The target is a DUF3299 domain-containing protein from Planctomycetota.

Target sequence: MVESPVEAPVAEAPAETPPSRLSDQTFDDIKFDIEPDAPFDRSMLTDKVRELDGERIRIRGYILPTAQQRGIKRFVLVRDNQECCFGPGAALYDCILVTMQEGETAEFSVRPVAVEGEFAIDEFVGPDGTTLAIYRLTGEAVE

Starting nanobody, numbered sequentially along its chain: EVQLVESGGGLVQAGGSLRLSCVASGIISNFLFAAWYRQPPGNERDWVATIFLKRLLQADSVKGRFTVSRDNAKNTLYLQMNSLEPEDTATYYCWDALLDIWGQGTLVTVSS

Modelled complex:
Amino acid sequence: MVESPVEAPVAEAPAETPPSRLSDQTFDDIKFDIEPDAPFDRSMLTDKVRELDGERIRIRGYILPTAQQRGIKRFVLVRDNQECCFGPGAALYDCILVTMQEGETAEFSVRPVAVEGEFAIDEFVGPDGTTLAIYRLTGEAVE
Amino acid sequence: EVQLVESGGGLVQAGGSLRLSCVASGIISNFLFAAWYRQPPGNERDWVATIFLKRLLQADSVKGRFTVSRDNAKNTLYLQMNSLEPEDTATYYCWDALLDIWGQGTLVTVSS
């Protein structure tokens, strides 16, 4: 009795549907070299960060606590809820200003969340000319 | 209804202190990006101070004299004004930049 040759498995094209988001990112992916409290200039950004401008991303972080727990339209997403990123020497790249798109809101959580949406490099400059934030996200979902 | 309400204004002699409060009602404000402005009588509204996360920015005219703080448990933004001068006489307004809403104002009068 001759046993049939083992057929090589048909290599199936990777069936993986990418996540509905464009790309997964971390706060390490959006950092760059800047001295604490130095004036921001866009030339400081890495090529990696520049490539994300206008792109849909998914990024994990903490929602900065407020009095609002539900129906949150605007919030700050931060790298670590225990960092001193908001004191002297706070890094501009460690926070993202999130505005949820029309019809969407977030709920506060003490645990990290993943925010999905369109990333933008968009300076928020205070009245004295100090750059206060540089990253925005138009939030489509919070998981 | 959503609104910001300032309080704590009044008449004070030069060299004195006042603390203004701005309470959000009808909505939870986080005051993460918030500012104080003032409008002297007969003049345009001028920027006073901004609190952005935990950073304080101040107009040169109030540096060292005014401090902004917030108490999120009370849904309140504060402006501590020390060493007041007659030039500080104005109606003071709070502004939540994320929500883009203003309070109705509270009058501060500093007499010589």
């Amino acid at each position: 009795m001759v046993e049939s040759p083992v057929e090589a498995p048909v290599a199936e094209a990777p069936a993986e549907t990418p996540p509905s988001r464009l790309s997964d990112q971390t706060f390490d992916d959006i950092k760059f070299d800047i001295e604490p409290d130095a004036p921001f200039d866009r030339s400081m950004l890495t090529d990696k960060v520049r490539e994300l401008d206008g792109e849909r991303i998914r990024i994990r972080g903490y929602i900065l606590p407020t009095a609002q727990q539900r129906g949150i339209k605007r919030f700050v997403l931060v790298r670590d809820n225990q960092e001193c990123c908001f004191g002297p020497g706070a890094a501009l790249y460690d926070c993202i200003l999130v505005t949820m798109q029309e019809g969407e809101t977030a709920e506060f959580s003490v645990r990290p969340v993943a925010v999905e949406g369109e990333f933008a490099i968009d300076e928020f400059v205070g009245p004295d000319g100090t750059t206060l934030a540089i990253y925005r996200l138009t939030g489509e979902a919070v998981e | 209804e959503v609104q910001l309400v300032e309080s704590g204004g009044g008449l004070v002699q030069a060299g004195g202190s006042l603390r203004l409060s701005c309470v959000a009602s009808g909505i939870i404000s986080n005051f993460l990006f918030a500012a104080w402005y003032r409008q002297p009588p007969g003049n345009e509204r001028d920027w006073v101070a901004t609190i952005f996360l935990k950073r304080l920015l101040q107009a040169d005219s109030v540096k060292g004299r005014f401090t902004v703080s917030r108490d999120n448990a009370k849904n309140t933004l504060y402006l501590q004004m020390n060493s007041l001068e007659p030039e500080d006489t104005a109606t003071y307004y709070c502004w939540d930049a994320l929500l883009d809403i203003w309070g109705q104002g509270t009058l501060v009068t500093v007499s010589s």

The structures and outcomes described here are predictions from a structural model and have not been measured.

The first design combines F33Q in CDR1, R55L in CDR2 and L99R in CDR3. The starting nanobody, which serves as the reference, cannot be placed reliably on the target, so the old residues have no known partners. The bottom line on these mutations is poorer predicted binding. The variant cannot be placed either, and the cause remains open.

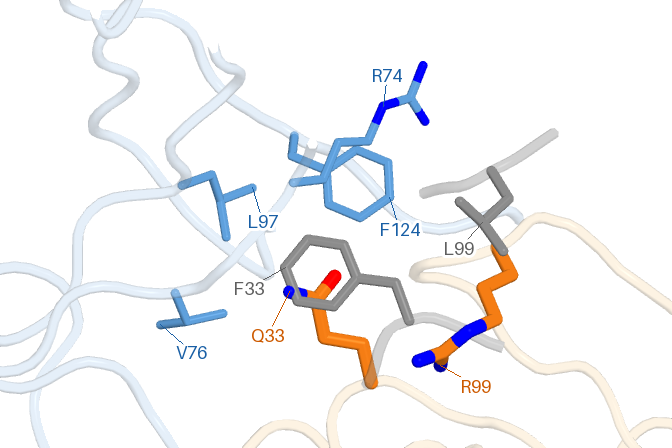
F33Q and L99R with target Arg74, Val76, Leu97 and Phe124; in close-ups, old side chains are gray, new ones orange and target residues blue. Here and below, any dashes link polar atoms that lie close in one sampled model; only those that persist from model to model count as bonds in the text.

F52Q exchanges a CDR2 aromatic ring, also without assigned contacts, for a polar amide. The modelled complex is about as stable as before. With both binding modes uncertain, this says little about the position, and the reference stays.

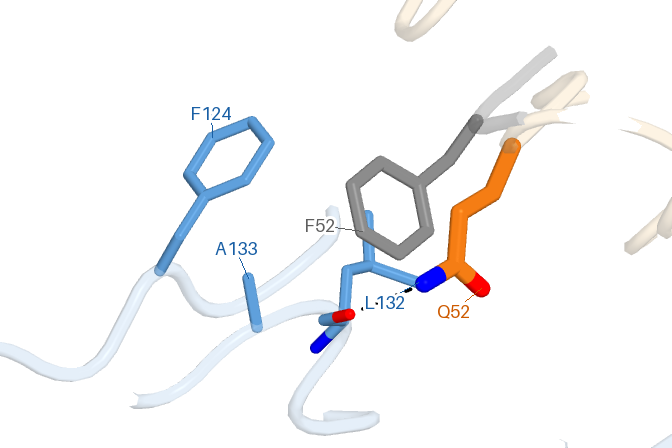
F52Q with target Phe124, Leu132 and Ala133.

L53I moves the branch point of the neighboring CDR2 side chain, whose partners are likewise unknown. Set against the reference, the variant is predicted to be superior. A credible pose emerges, with Ile53 against target Val76, on a strand, and Phe86, in a short helix. Since the two isomers are similarly hydrophobic, shape probably makes the difference. This design becomes the reference.

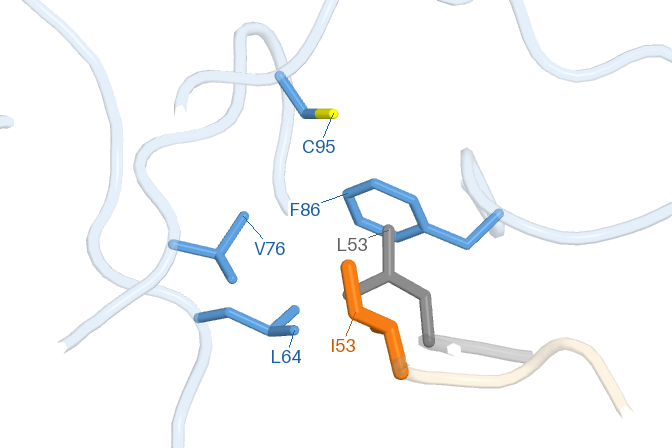
L53I with target Leu64, Val76, Phe86 and Cys95.

A97E puts an acid in CDR3, where the alanine has no consistent partner. The binder is expected to stick about as well as the reference. The pose shifts: Glu97 and binder Phe52 meet target Phe124, and binder Phe33 reaches target Val76, while binder Ile28 leaves target Gln68. Gains and losses may cancel, and the mutation is not kept.

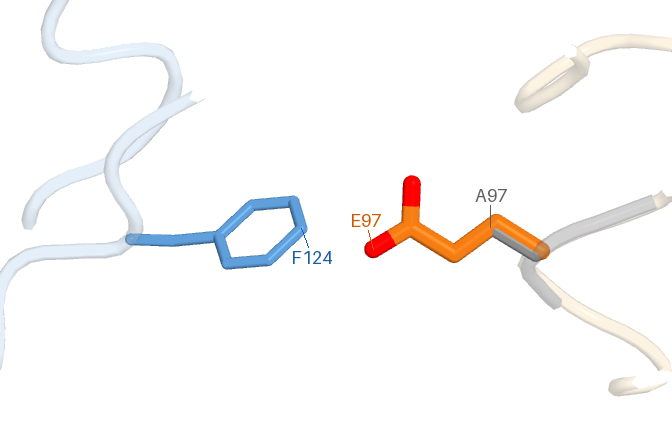
A97E with target Phe124, the old binder overlaid on the new pose.

F33V shrinks a CDR1 residue that rests on target Phe124 and Leu132. Predicted affinity is on a par with the reference. Val33 retains only Phe124, suggesting that a smaller hydrophobic group suffices in this pose. The reference keeps its phenylalanine.

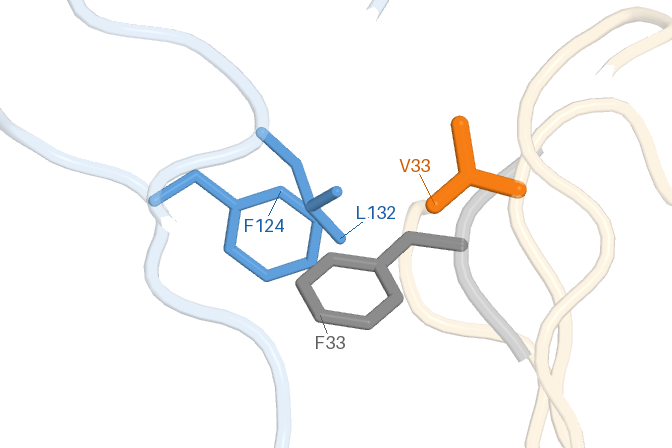
F33V with target Phe124 and Leu132.

I53M, K54I and L99K come together. Ile53 lies against target Val76 and Phe86, Lys54 grazes Phe86, and Leu99 leans on target Arg74. The net result is poorer predicted binding, and the pose becomes uncertain. A flexible methionine may fit less well than isoleucine, or a lysine may be unwelcome near Arg74, but these effects cannot be separated.

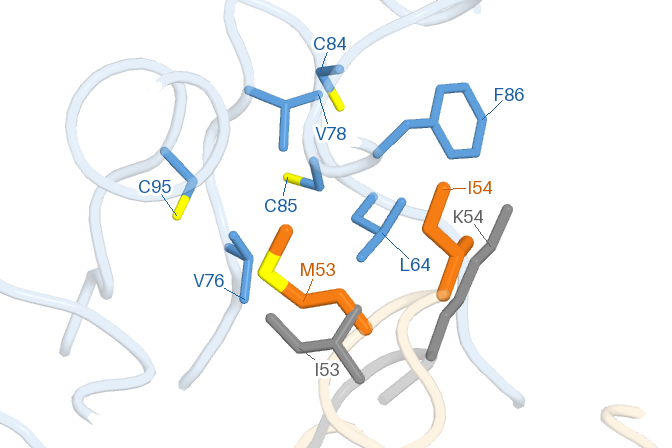
I53M and K54I with target Val76, Phe86 and their surroundings.

The next design joins I28S and N30G in CDR1 with A97E. Ile28 contacts target Gln68 and Asn30 contacts target Thr66, both in one loop, while Ala97 has no regular partner. These mutations stabilize the modelled complex. Ser28 and Gly30 only brush that loop, and in a shifted pose binder Ile27 takes over Gln68, while binder Glu97 and Phe52 meet target Phe124. Because A97E alone was neutral, the smaller CDR1 residues probably contribute, perhaps by letting the loop settle differently. All three enter the reference.

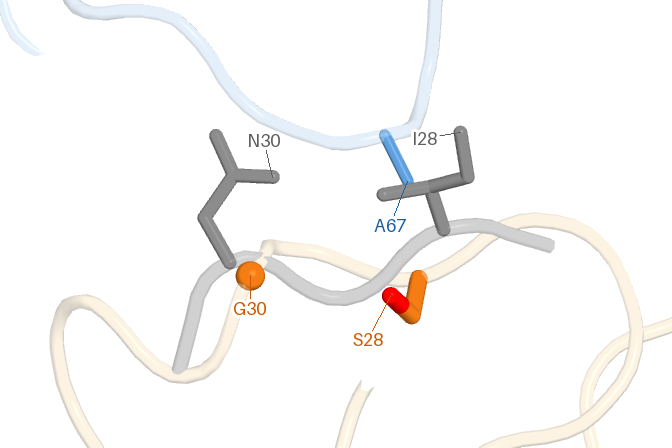
N30G and I28S with target Ala67, the old binder overlaid on the new pose.

S29Y places a large ring in CDR1, where the serine lightly touches target Thr66 and Ala67. Compared with the reference, its predicted binding is inferior. Tyr29 merely skims Ala67, and binder Ile27 loses target Gln68. Binder Lys54 gains a hydrogen bond to the backbone of target Gly87 and a contact with Pro88, but these apparently do not offset the disturbance to CDR1.

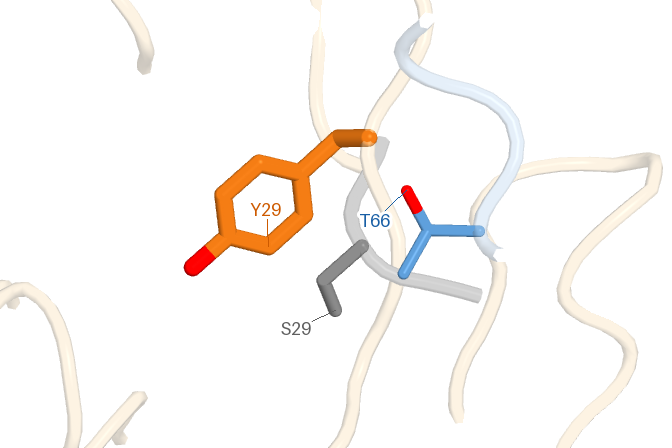
S29Y with target Thr66.

L57Y, L98I and L99M alter CDR2 and CDR3. Leu57 sits on target Leu132, Leu98 just reaches target Arg74, and Leu99 has no lasting contact. The binder is expected to stick far worse than the reference, and it has no dependable pose. All three replacements are largely hydrophobic, so size or shape may be responsible, though no single mutation can be blamed.

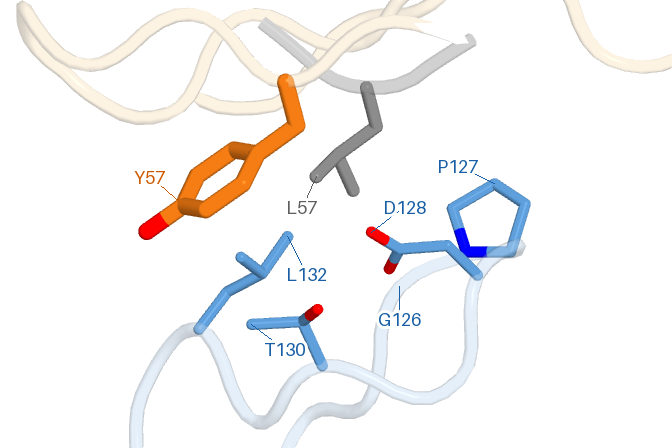
L57Y with target Gly126, Pro127, Asp128, Thr130 and Leu132.

L32K introduces a charge at a CDR1 position that covers target Leu64 and Thr66. The model predicts a loss in affinity. Lys32 keeps Leu64 but gives up Thr66. A long, charged side chain probably suits this partly nonpolar stretch less well than a compact hydrocarbon.

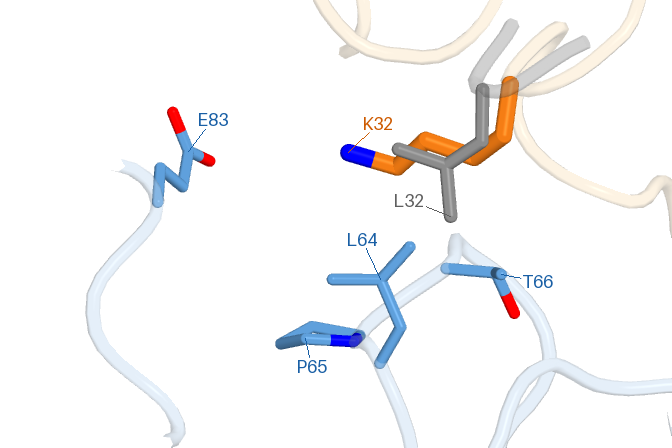
L32K with target Leu64, Pro65, Thr66 and Glu83.

S29M lengthens the serine at the edge of target Thr66 and Ala67 into a flexible, nonpolar chain. The bottom line is weaker predicted binding. No reliable pose remains to explain it, but the tyrosine result also suggests that extra bulk is unhelpful here.

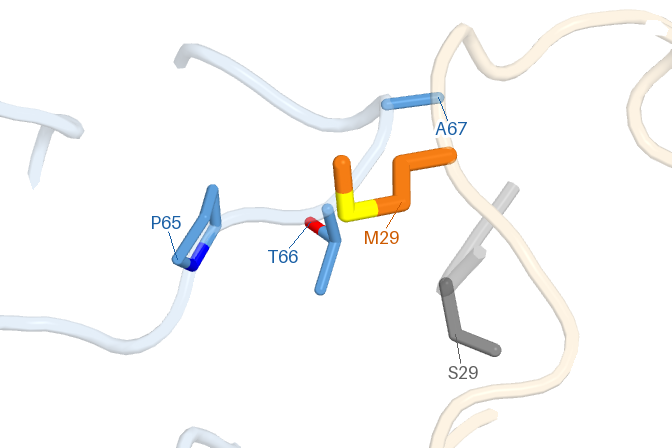
S29M with target Pro65, Thr66 and Ala67, the variant overlaid on the earlier pose.

F33W and F52Y enlarge two rings, and D100S removes a CDR3 charge. In the reference, Phe52 lies on target Phe124, Leu132 and Ala133, whereas Phe33 and Asp100 lack steady partners. The combination leaves the modelled stability essentially unchanged. Trp33 reaches Phe124 and Leu132, and Ser100 grazes target Arg74. Tyr52 stays on Leu132 and hydrogen-bonds to its backbone, but loses its other partners, and binder Glu97 leaves Phe124. The contacts seem to be redistributed without net benefit, and the reference stands.

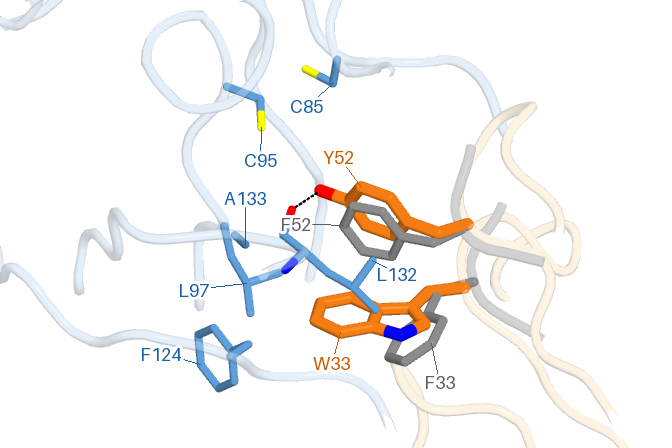
F52Y and F33W with target Phe124, Leu132, Ala133 and nearby residues.

I27Y, R55M and L57R follow. Ile27 rests on target Gln68 and Leu57 on target Leu132, while Arg55 skims target Leu92 and Thr130 through Leu132. Against the reference, this variant is computed to be inferior. Tyr27 finds no stable partner, Met55 settles on Leu132, and Arg57 lies against target Asp128 instead. Approaching that acid may not repay the loss of the isoleucine and leucine contacts.

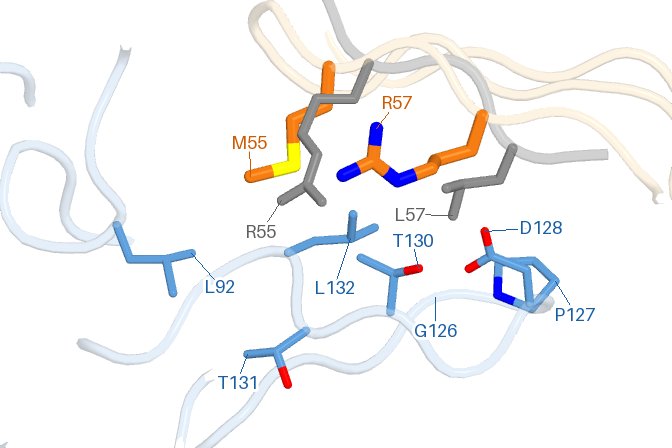
L57R and R55M with target Leu92, Asp128, Thr130 and Leu132.

F52H, K54R and R55S all fall in CDR2. Phe52 covers target Phe124, Leu132 and Ala133, Lys54 lies on target Phe86, and Arg55 brushes the area around Leu92 and Leu132. The binder is predicted to hold on much less well than the reference, and its placement becomes uncertain. A more polar ring and a shortened residue 55 plausibly remove cover from this hydrophobic patch, although neither is tested alone.

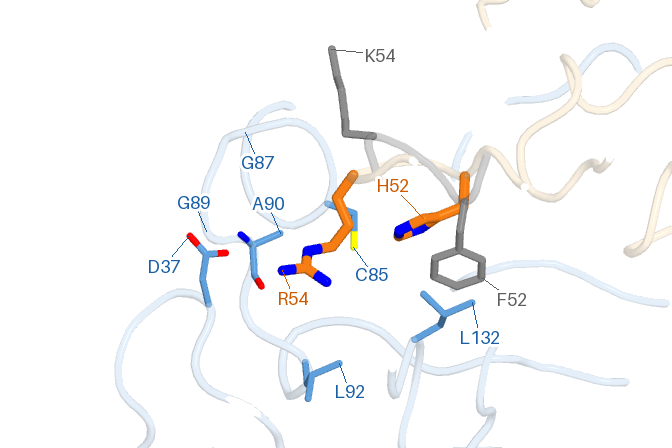
K54R and F52H with target Cys85, Gly87, Leu92 and Leu132, the variant overlaid on the earlier pose.

S29L sets a branched hydrocarbon in place of the serine beside target Thr66 and Ala67. A drop in affinity is predicted. Leu29 makes only glancing contacts with target Thr66, Gln68 and Arg74, and binder Ile27 again loses Gln68. Three different larger residues have now each been unfavorable, which suggests that this position is best left small.

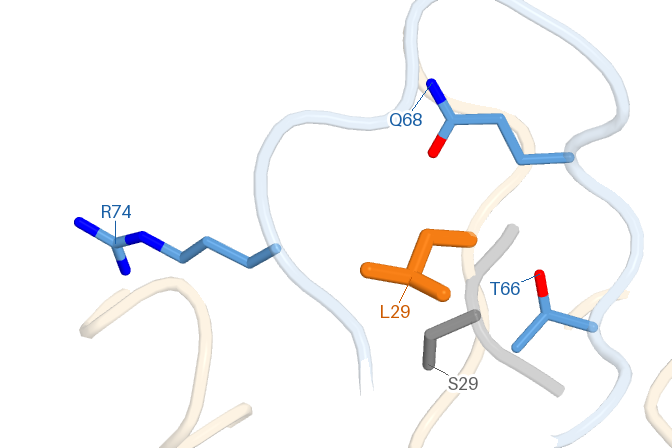
S29L with target Thr66, Gln68 and Arg74.

L32P replaces the leucine on target Leu64 and Thr66 with a ring that restricts the backbone. The result is greatly improved predicted binding. Pro32 keeps both partners, and the contacts change elsewhere. Binder Val2, in the framework, gains target Ala67 and Gln68 as binder Ile27 releases Gln68, and binder Phe52 trades target Phe124 for Cys95. Proline probably holds CDR1 in a shape that seats the whole nanobody better. This design becomes the reference.

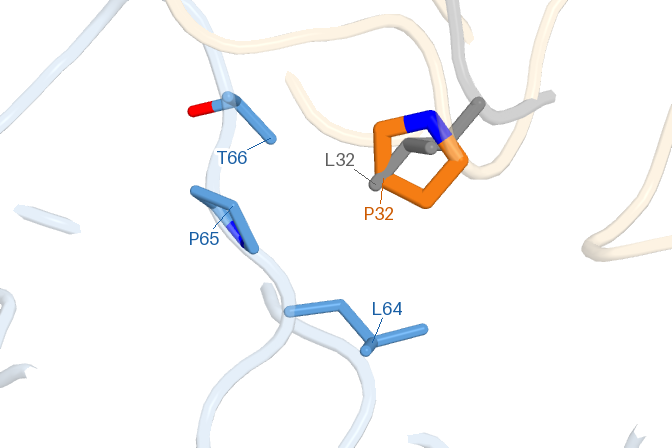
L32P with target Leu64, Pro65 and Thr66.

P32W, F52H and I53V are made together. Pro32 contacts target Leu64 and Thr66, Phe52 contacts target Cys95, Leu97, Leu132 and Ala133, and Ile53 contacts target Leu64, Cys84 and Cys95. The mutations strongly destabilize the modelled complex. Trp32 lies on Leu64 and Pro65 and hydrogen-bonds to the Pro65 backbone, His52 keeps only Leu132, with a backbone hydrogen bond, and Val53 hardly reaches target Cys85. The pose shifts, binder Val2 loses its contacts, and binder Lys54 moves from Cys85 to Phe86. The new hydrogen bonds and scattered new contacts apparently cannot replace the lost hydrophobic fit and loop restraint.

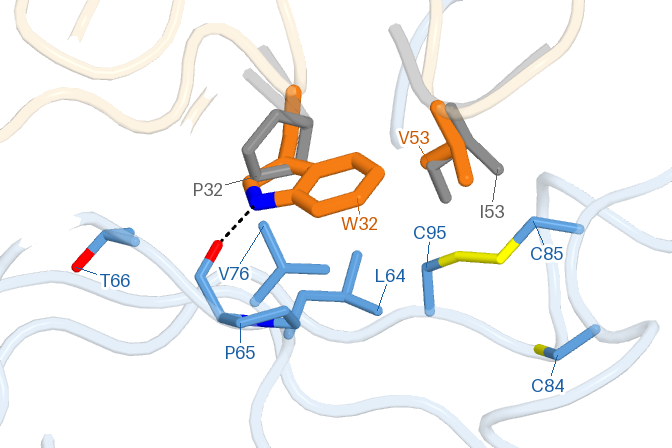
I53V and P32W with target Leu64, Pro65, Thr66, Cys84, Cys85 and Cys95.

Another design combines S29R, P32G and F52M. Ser29 skirts target Pro65 through Ala67, Pro32 sits on target Leu64 and Thr66, and Phe52 spans target Cys95, Leu97, Leu132 and Ala133. Its predicted binding is far inferior to the reference's. Arg29 reaches target Pro65 and Phe108, Gly32 has no steady contact, and Met52 lies on target Phe86 and Leu132. Binder Val2, Phe33 and Ile53 lose target Gln68, Leu97 and Cys95, respectively. A loosened CDR1 is a plausible cause, but the other two mutations may share responsibility.

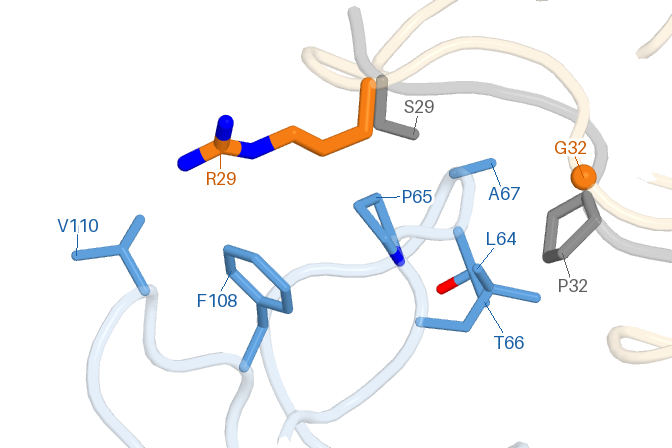
S29R and P32G with target Leu64, Pro65, Thr66, Ala67 and Phe108.

The best design overall carries I28S, N30G, L32P, L53I and A97E. It has a confidently modelled interface and is predicted to bind far better than the starting nanobody.

Final sequence: EVQLVESGGGLVQAGGSLRLSCVASGISSGFPFAAWYRQPPGNERDWVATIFIKRLLQADSVKGRFTVSRDNAKNTLYLQMNSLEPEDTATYYCWDELLDIWGQGTLVTVSS

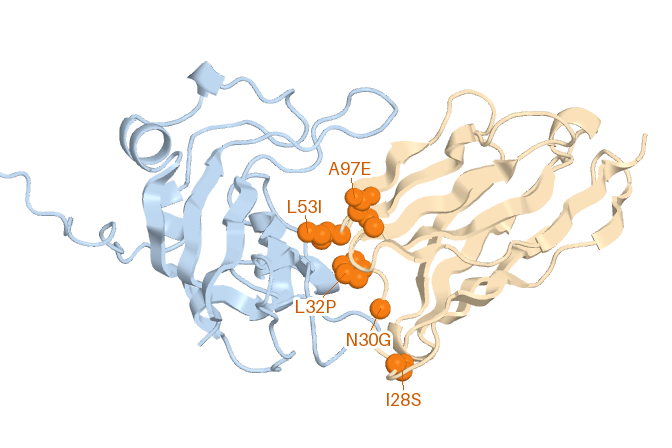
The final complex, with the target pale blue, the binder pale orange and side chains that differ from the start as orange spheres.

The predictions favor a binder that covers this target's hydrophobic surface with closely fitting nonpolar side chains. The clearest preferences, each supported by a single mutation, are proline at binder position 32, on target Leu64 and Thr66, and isoleucine at 53, against target Leu64, Cys84 and Cys95. Binder Phe52, Phe33 and Leu57 converge on target Leu132, with the two rings also covering target Leu97. Position 33 appears more forgiving, having tolerated valine in an earlier pose.

Around this core, long basic residues reach the target's backbone: binder Lys54 hydrogen-bonds to Gly87 and Arg55 to Ala90. In CDR3, Glu97 lies on target Phe124 and makes a backbone hydrogen bond to Arg74, Leu98 follows the strand from Arg74 to Val76, and Leu99 meets Gln68. Framework Val2 rests on target Ala67 and Gln68, and Trp47 on Pro127 and Asp128. Most of these contacts are not tested individually.

The predictions also favor small residues at binder positions 28 to 30, and disfavor bulk at 29 and lysine at 32. With less certainty, since the mutations came in groups, they argue against tryptophan or glycine at 32, histidine or methionine at 52, and replacing Ile53 or Leu57.